# Mutating an antibody against a bacterial putative redox-active protein

The target was a bacterial putative redox-active protein of the C_GCAxxG_C_C family, and the binder was an antibody Fv. Residues are numbered sequentially along each chain.

Target sequence: MNERIKKAVENYTSGYNCAQSILCAYSSTIGMTESEAYRLAEGFGSGMGGLQETCGAVSGMFTVLSYLNSDGTPGSKKTRGITYKKVRDSAGKFKDLYGSLICREILLNNDGIGCVKKVEDAAKILELFLADSQKDKVSPSEKAVNE

Starting antibody: VH: DVQLQESGPSLVKPSQTLSLTCSVTGDVDSIDQVSWIRKFPGNRLEYMGYVTIFGFTGYNPSLKSRISITRDTSKNQYYLDLNSVTTEDTATYYCANADLSYWGQGTLVTVSA VL: DIVLTQSPATLSVTPGNSVSLSCRASQSIGSWLHWYQQKSHESPRLLIKYASKLDSGIPSRFSGSGSGTDFTLSINSVETEDFGMYFCQQSDRYPLTFGGGTKLEIK

A model of the two together, with the target as the first chain:
Amino acid sequence: MNERIKKAVENYTSGYNCAQSILCAYSSTIGMTESEAYRLAEGFGSGMGGLQETCGAVSGMFTVLSYLNSDGTPGSKKTRGITYKKVRDSAGKFKDLYGSLICREILLNNDGIGCVKKVEDAAKILELFLADSQKDKVSPSEKAVNE
Amino acid sequence: DVQLQESGPSLVKPSQTLSLTCSVTGDVDSIDQVSWIRKFPGNRLEYMGYVTIFGFTGYNPSLKSRISITRDTSKNQYYLDLNSVTTEDTATYYCANADLSYWGQGTLVTVSA
Amino acid sequence: DIVLTQSPATLSVTPGNSVSLSCRASQSIGSWLHWYQQKSHESPRLLIKYASKLDSGIPSRFSGSGSGTDFTLSINSVETEDFGMYFCQQSDRYPLTFGGGTKLEIK
Repeated sequence: MNERIKKAVENYTSGYNCAQSILCAYSSTIGMTESEAYRLAEGFGSGMGGLQETCGAVSGMFTVLSYLNSDGTPGSKKTRGITYKKVRDSAGKFKDLYGSLICREILLNNDGIGCVKKVEDAAKILELFLADSQKDKVSPSEKAVNE
Repeated sequence: DVQLQESGPSLVKPSQTLSLTCSVTGDVDSIDQVSWIRKFPGNRLEYMGYVTIFGFTGYNPSLKSRISITRDTSKNQYYLDLNSVTTEDTATYYCANADLSYWGQGTLVTVSA
Repeated sequence: DIVLTQSPATLSVTPGNSVSLSCRASQSIGSWLHWYQQKSHESPRLLIKYASKLDSGIPSRFSGSGSGTDFTLSINSVETEDFGMYFCQQSDRYPLTFGGGTKLEIK
């Protein structure tokens, strides 16, 4: 059960940024190729393009939760409330560990080397929410039908 | 250590539905997604599609609306249905994990009158 | 769909010699290219992932290189157990696709 967490950590040590580390490790659970996840997440590293705003591990976690819980229906608001709740709850757990979601506030010791631990912890938090989602068994729209 | 194994009929008549089961044993929690792949006579491999443990699916456009991939998480089983088969669907069918690093042993399905 | 073209279709080699197998993609796939071996009556076996990363348990005589559109699998000092089919496979986008294969056979 820790294979996705292990993959996320290995991604980071292999040169992925924090956001890519998370989203790529979870891409197979949402039907996205690792290549697509890598491209999608690239801009969110180092607190979004290096701005040191929202932590990339947090952005990756939110992206997985958003994708998993949304019904994907244009104009629909049916799943928005549930998606926002899961995002807020996961953010709360991350704040319990780090005091903030903001990269520059977390990096009080003035280096980015701590991202490995943040990636690992974001993945652990995400696993708690994925277990709940399996119980709910929400089925998303079919992908890759191209005619 | 995870094992995948295909099962189902070895002979299907044209116009019928081919139905196969992939049973996952061992470290079943390591499986996020099951893919189906087939190998035609002449050694050509074709990726057919996938289903994730959360029910997301993706299908090869070459199979159009003939394919359905489903799962039963309580049984750790994944299912392939291919409708309206022809002799051109004769192949060895495999199930595999997401990154195609673990494969079942394959099952030959012959479509013949 | 991304077409992967493998060459040669058949490669005859004397054990102990080295060989290189080619895979060309119809468009750039970065390093999202993987290599498989399949022997008669067996399932495909992953050898190389991400163009150049050796899978666990695979002998070091296997190596991979390339990026973009041109990729190579190299087998240094071929052994008798290496004969069989070799396939490349891309994971850059769905549907995943395979090359047509190279048969490695004894000379």

The site centred on target Ser28 to Ser35, two helical segments joined by a short loop, with Arg4, Arg39, Tyr67 and Leu68 around them. All structures and binding changes described here were computed, not measured.

1. The predicted effect of heavy-chain tyrosine 50 to phenylalanine on binding, judged against the starting antibody, was an improvement. Tyr50 had rested against target Gly31 and hydrogen-bonded to its backbone. Phe50 kept the contact without the bond, suggesting that the ring mattered and that the hydroxyl did not repay the cost of leaving water. This variant became the reference, the design on which further mutations were made and judged.

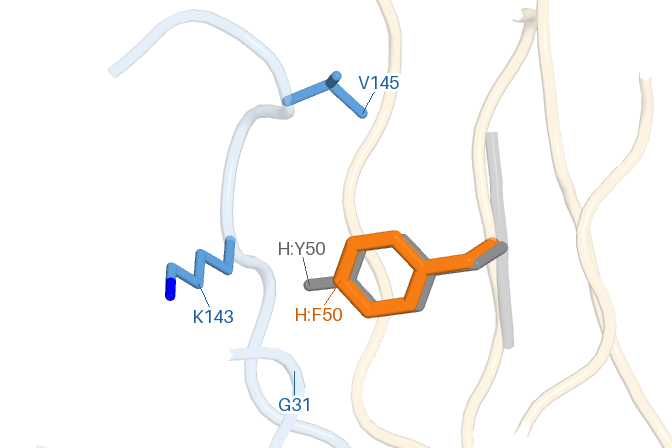
Heavy-chain tyrosine 50 (gray) to phenylalanine (orange), with target Gly31, Lys143 and Val145 in blue. Each close-up shows one of several predicted models, with close polar atoms joined by dashes; only those that persist from model to model count as bonds in the text.

2. The variant combining heavy-chain phenylalanine 50 to serine, heavy-chain glycine 55 to asparagine and light-chain tyrosine 94 to threonine was predicted to be strongly affinity-lowering. Phe50 and Tyr94 had covered target Gly31 and Thr33, while Gly55 had no steady contact. No reliable binding arrangement emerged, perhaps because two small polar side chains could not replace the rings over the target's loop.

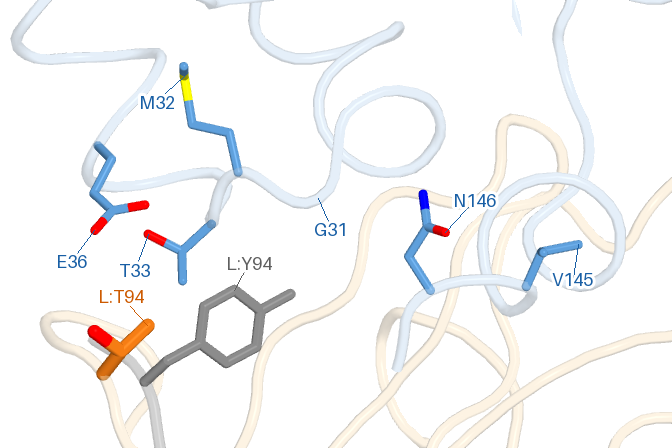
Light-chain tyrosine 94 to threonine, with target Gly31, Met32 and Thr33.

3. Under heavy-chain phenylalanine 50 to tyrosine and glycine 58 to asparagine, predicted binding was far worse. The antibody could not be placed with confidence. The first mutation undid the earlier gain beside target Gly31. Gly58 had no regular partner, so lost contacts did not explain any further harm from Asn58.

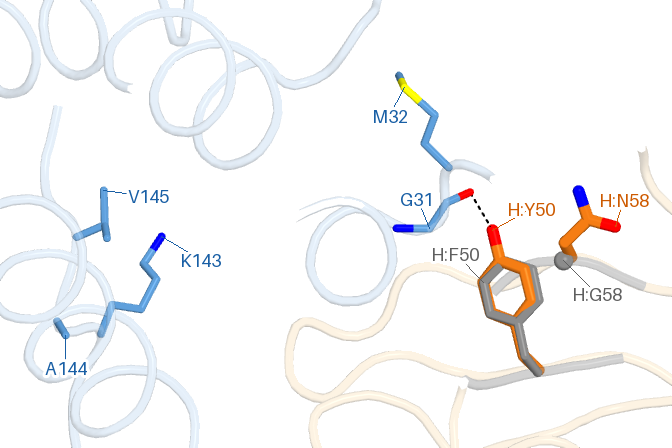
Heavy-chain phenylalanine 50 to tyrosine and glycine 58 to asparagine, with target Gly31, Met32 and Val145.

4. The computed effect of heavy-chain serine 30 to tyrosine, phenylalanine 56 to aspartate and threonine 57 to glutamine was a large reduction in binding. No dependable complex was found. Ser30 had only grazed target Glu3 and Thr57 had no lasting contact, but Phe56 had lain against target Ile30, Tyr67 and Leu68. A carboxylate on that hydrophobic patch was a plausible cause, though it was not tested alone.

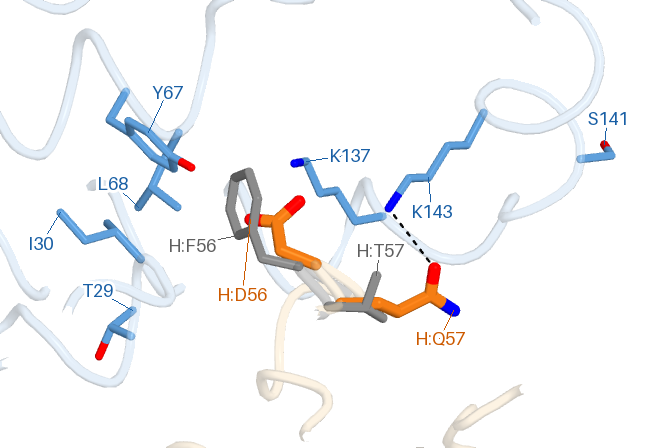
Heavy-chain phenylalanine 56 to aspartate and threonine 57 to glutamine, with target Ile30, Tyr67 and Leu68.

5. The variant with heavy-chain tyrosine 59 to phenylalanine, light-chain serine 91 to glycine and light-chain proline 95 to arginine was modelled as sharply affinity-lowering. Its placement was uncertain, although the original residues had touched the target lightly at most. Removing a proline and adding a glycine may have loosened the light-chain loop that met target Thr33 and Ser35.

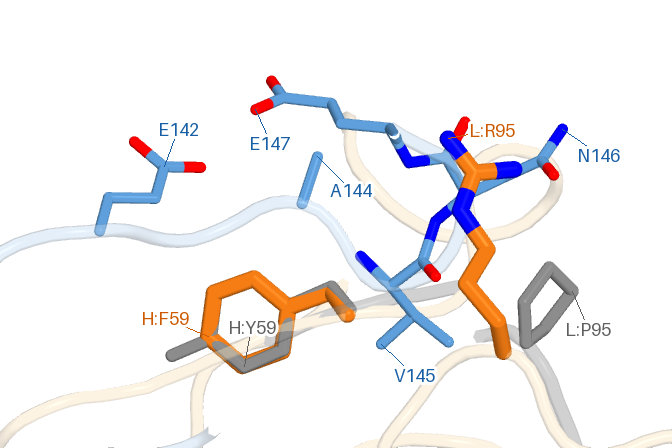
Light-chain proline 95 to arginine and heavy-chain tyrosine 59 to phenylalanine, overlaid on the reference pose, with target Ala144 to Glu147.

6. Under heavy-chain aspartate 32 to asparagine and tyrosine 59 to arginine, predicted binding was better. Asn32 exchanged a salt bridge with target Arg4 for a hydrogen bond, keeping its bond to Ser28 and contact with Thr29. Where Tyr59 had brushed target Ala144, Arg59 formed a salt bridge with Glu147, and heavy-chain Phe50, Phe56 and Thr57 gained contacts along the same C-terminal tail. Either mutation could have contributed, and both entered the reference.

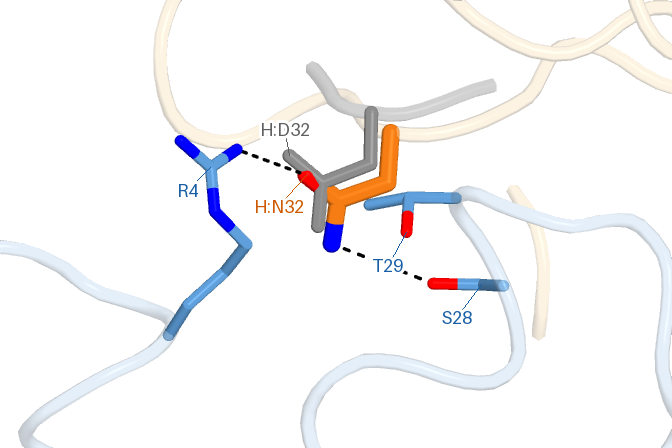
Heavy-chain aspartate 32 to asparagine, with target Arg4, Ser28 and Thr29.

7. The modelled effect of heavy-chain glycine 58 to arginine with light-chain aspartate 92 to isoleucine was a reduction in binding. Gly58 had skimmed target Val145, whereas Arg58 bonded to the Gly31 backbone and paired with Glu36. Ile92 kept a backbone bond to target Thr33 but lost aspartate's hydrogen bond to Ser35 and salt bridge with Arg39. The antibody also shifted and shed tail contacts, and these losses apparently outweighed the gains.

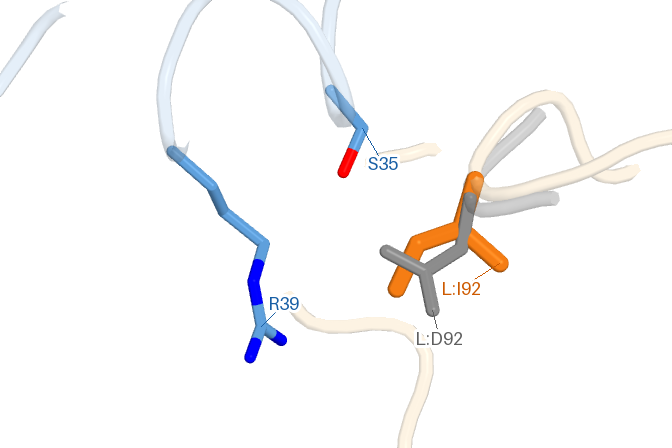
Light-chain aspartate 92 to isoleucine, with target Ser35 and Arg39.

8. The variant carrying heavy-chain asparagine 32 to alanine, glutamine 33 to tyrosine and phenylalanine 56 to glutamate was predicted to lower affinity greatly. It gave no trustworthy complex. Alanine could not supply Asn32's side-chain bonds to target Arg4 and Ser28, tyrosine added bulk beside target Ser28 and Gly31, and an acid again replaced the ring on the hydrophobic patch. Any of these might have been responsible.

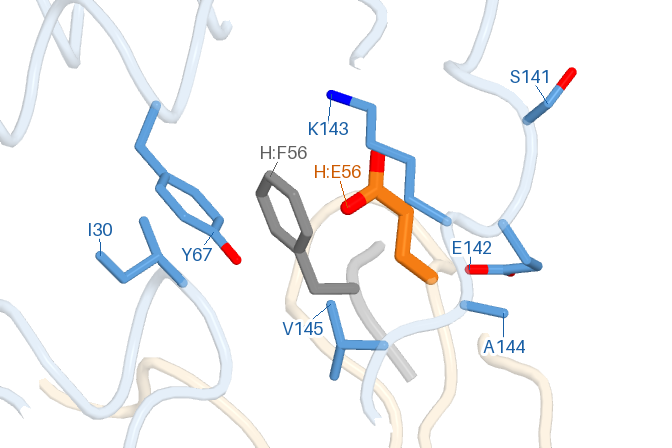
Heavy-chain phenylalanine 56 to glutamate, overlaid on the reference pose, with target Ile30, Tyr67 and Lys143.

9. Under heavy-chain threonine 52 to leucine alone, computed binding was far worse. Thr52 had sat against target Thr29 and hydrogen-bonded to its backbone, and with leucine the antibody had no clear position. Leucine is larger and lacks a hydroxyl, so either crowding or the missing bond could have explained the result.

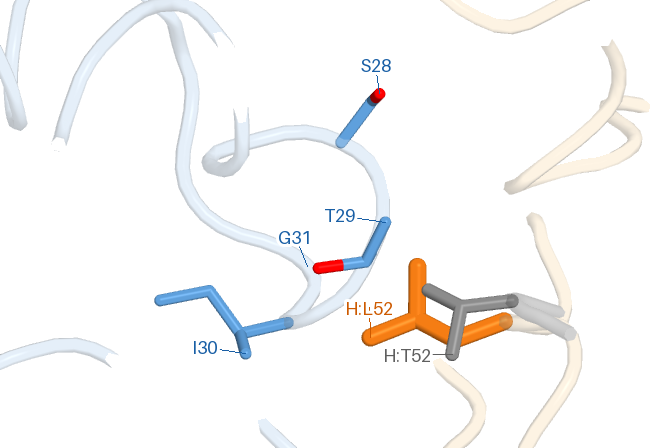
Heavy-chain threonine 52 to leucine, overlaid on the reference pose, with target Ser28 to Gly31.

10. The predicted effect of light-chain tryptophan 32 to aspartate and tyrosine 94 to leucine was a large loss of binding. The complex could not be modelled reliably. Trp32 had covered target Glu34, Ser35 and Tyr38 and bonded to Ser35, while Tyr94 had met target Thr33 and Asn146. Losing both rings probably reduced the contact surface, and the new aspartate may have repelled Glu34.

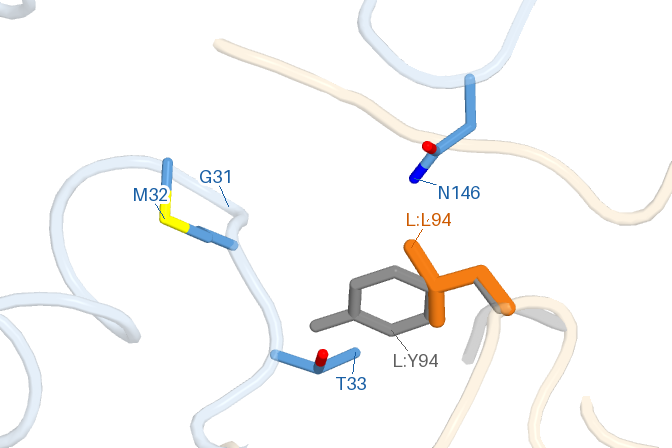
Light-chain tyrosine 94 to leucine, overlaid on the reference pose, with target Met32, Thr33 and Asn146.

11. The heavy-chain threonine 52 to tyrosine variant was computed to be strongly affinity-lowering. No convincing arrangement was found. Tyrosine has a hydroxyl, but carries it at the far end of a bulky ring, presumably too far out to reproduce threonine's bond to target Thr29.

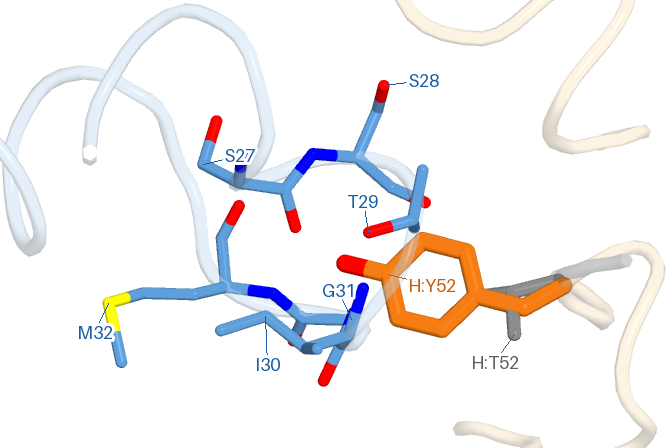
Heavy-chain threonine 52 to tyrosine, overlaid on the reference pose, with target Ser27 to Met32.

12. Under heavy-chain threonine 52 to alanine, predicted binding was much worse. Ala52 only grazed target Ser28 and Thr29, without the backbone bond. Heavy-chain Asn32 also lost its bond to Ser28 and contact with Thr29, and heavy-chain Arg59 its salt bridge with target Glu147. Since a smaller residue also fared badly, crowding alone could not explain this position: threonine's shape and hydroxyl both seemed to suit it.

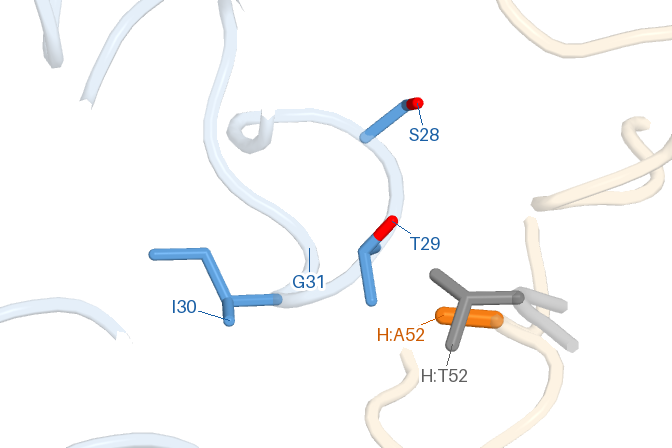
Heavy-chain threonine 52 to alanine, with target Ser28 to Gly31.

13. The expected effect of heavy-chain glycine 55 to serine with light-chain serine 91 to alanine on binding was roughly neutral. Position 55 traded a backbone hydrogen bond with target Lys143 for contact with Pro140, and Ala91 touched target Thr33 and Ser35 as lightly as serine had. These small changes seemed tolerated together but were not carried forward.

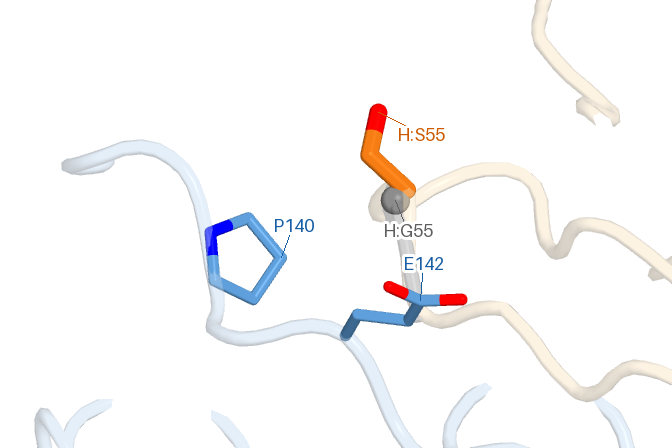
Heavy-chain glycine 55 to serine, with target Pro140 and Glu142.

14. The variant with heavy-chain phenylalanine 54 to isoleucine, heavy-chain phenylalanine 56 to arginine and light-chain tyrosine 50 to histidine was predicted to be affinity-enhancing. Ile54 kept target Thr29 and Leu68, giving up Leu130 and Gln134 for Ile30. Arg56 left target Leu68 and Lys143 but stayed against Ile30 and Tyr67 and bonded to the Ile30 backbone, as suits a long side chain with a hydrogen-donating tip. His50 lost tyrosine's bond to target Glu34. The antibody shifted, releasing tail contacts while heavy-chain Gln33 reached target Ser28 and heavy-chain Ile53 reached target Thr29 and Gln134. A closer fit to the central site may explain the gain, though no mutation was isolated. All three entered the reference.

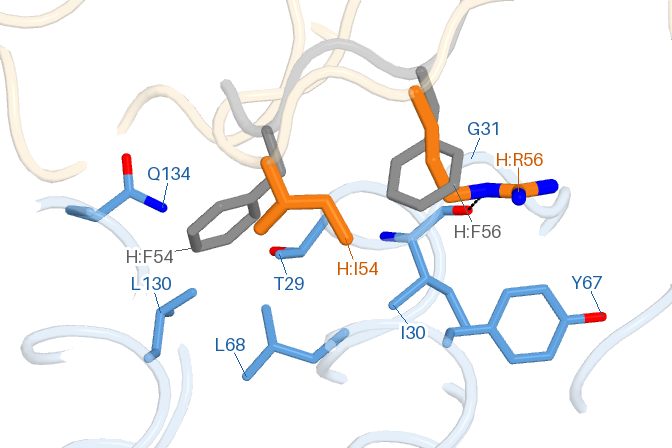
Heavy-chain phenylalanine 54 to isoleucine and phenylalanine 56 to arginine, with target Thr29, Ile30, Tyr67 and Leu68.

15. Under heavy-chain asparagine 32 to tyrosine, modelled binding was far worse. Asn32 had fitted against target Arg4, Ser28 and Thr29, bonding to the first two, whereas the variant had no well-defined placement. A spot that accepted aspartate and asparagine probably could not accommodate a large ring and keep those bonds.

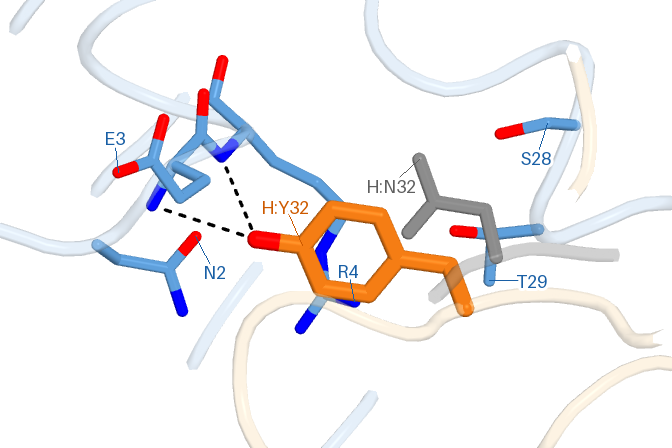
Heavy-chain asparagine 32 to tyrosine, with target Arg4, Ser28 and Thr29.

16. The predicted effect of heavy-chain phenylalanine 50 to tyrosine and isoleucine 54 to valine was a reduction in binding. Tyr50 regained its bond to target Gly31, while Val54 lost target Ile30 and picked up Ser133. As the antibody shifted, heavy-chain Ile53 lost its bond to target Gln134, and heavy-chain Arg56 moved its bonding from the target backbone at Ile30 to Tyr67 and Leu68. The result agreed with the earlier preference for Phe50, although the shorter valine may have contributed.

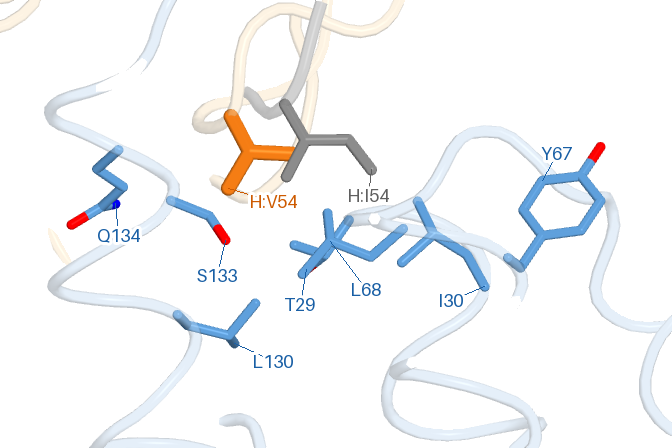
Heavy-chain isoleucine 54 to valine, with target Thr29, Ile30, Leu68 and Ser133.

Variant 14 was the best design, with a confidently modelled interface and far better predicted binding than the start. It carried heavy-chain Asn32, Phe50, Ile54, Arg56 and Arg59, and light-chain His50.

Final antibody: VH: DVQLQESGPSLVKPSQTLSLTCSVTGDVDSINQVSWIRKFPGNRLEYMGFVTIIGRTGRNPSLKSRISITRDTSKNQYYLDLNSVTTEDTATYYCANADLSYWGQGTLVTVSA VL: DIVLTQSPATLSVTPGNSVSLSCRASQSIGSWLHWYQQKSHESPRLLIKHASKLDSGIPSRFSGSGSGTDFTLSINSVETEDFGMYFCQQSDRYPLTFGGGTKLEIK

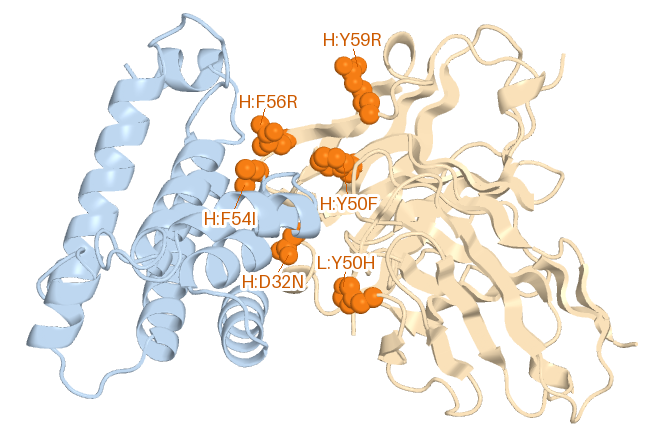
The final complex, with the target pale blue, the antibody pale orange and side chains that differ from the start as orange spheres.

The predictions favored a close fit along target Ser28 to Ser35. The clearest evidence, from single mutations, was for three heavy-chain choices: threonine at 52 to bond to the target's Thr29 backbone, phenylalanine over tyrosine at 50 against target Gly31, and a compact polar residue at 32 beside target Arg4 and Ser28. Combined mutations supported a hydrophobic residue at heavy-chain 54 and arginine or phenylalanine at 56 for the target's Ile30, Tyr67 and Leu68 patch. They also suggested keeping light-chain Trp32 and Tyr94 over target Met32 to Ser35, and light-chain Asp92 opposite target Ser35 and Arg39. Contacts with the target's tail appeared dispensable, as the final interface lacked them.

The predictions disfavored every replacement tried for heavy-chain Thr52, and tyrosine at heavy-chain 32. Less certainly, they argued against acids at heavy-chain 56, stripping the aromatic rings from around the target's central loop, and loosening the loop around light-chain Pro95.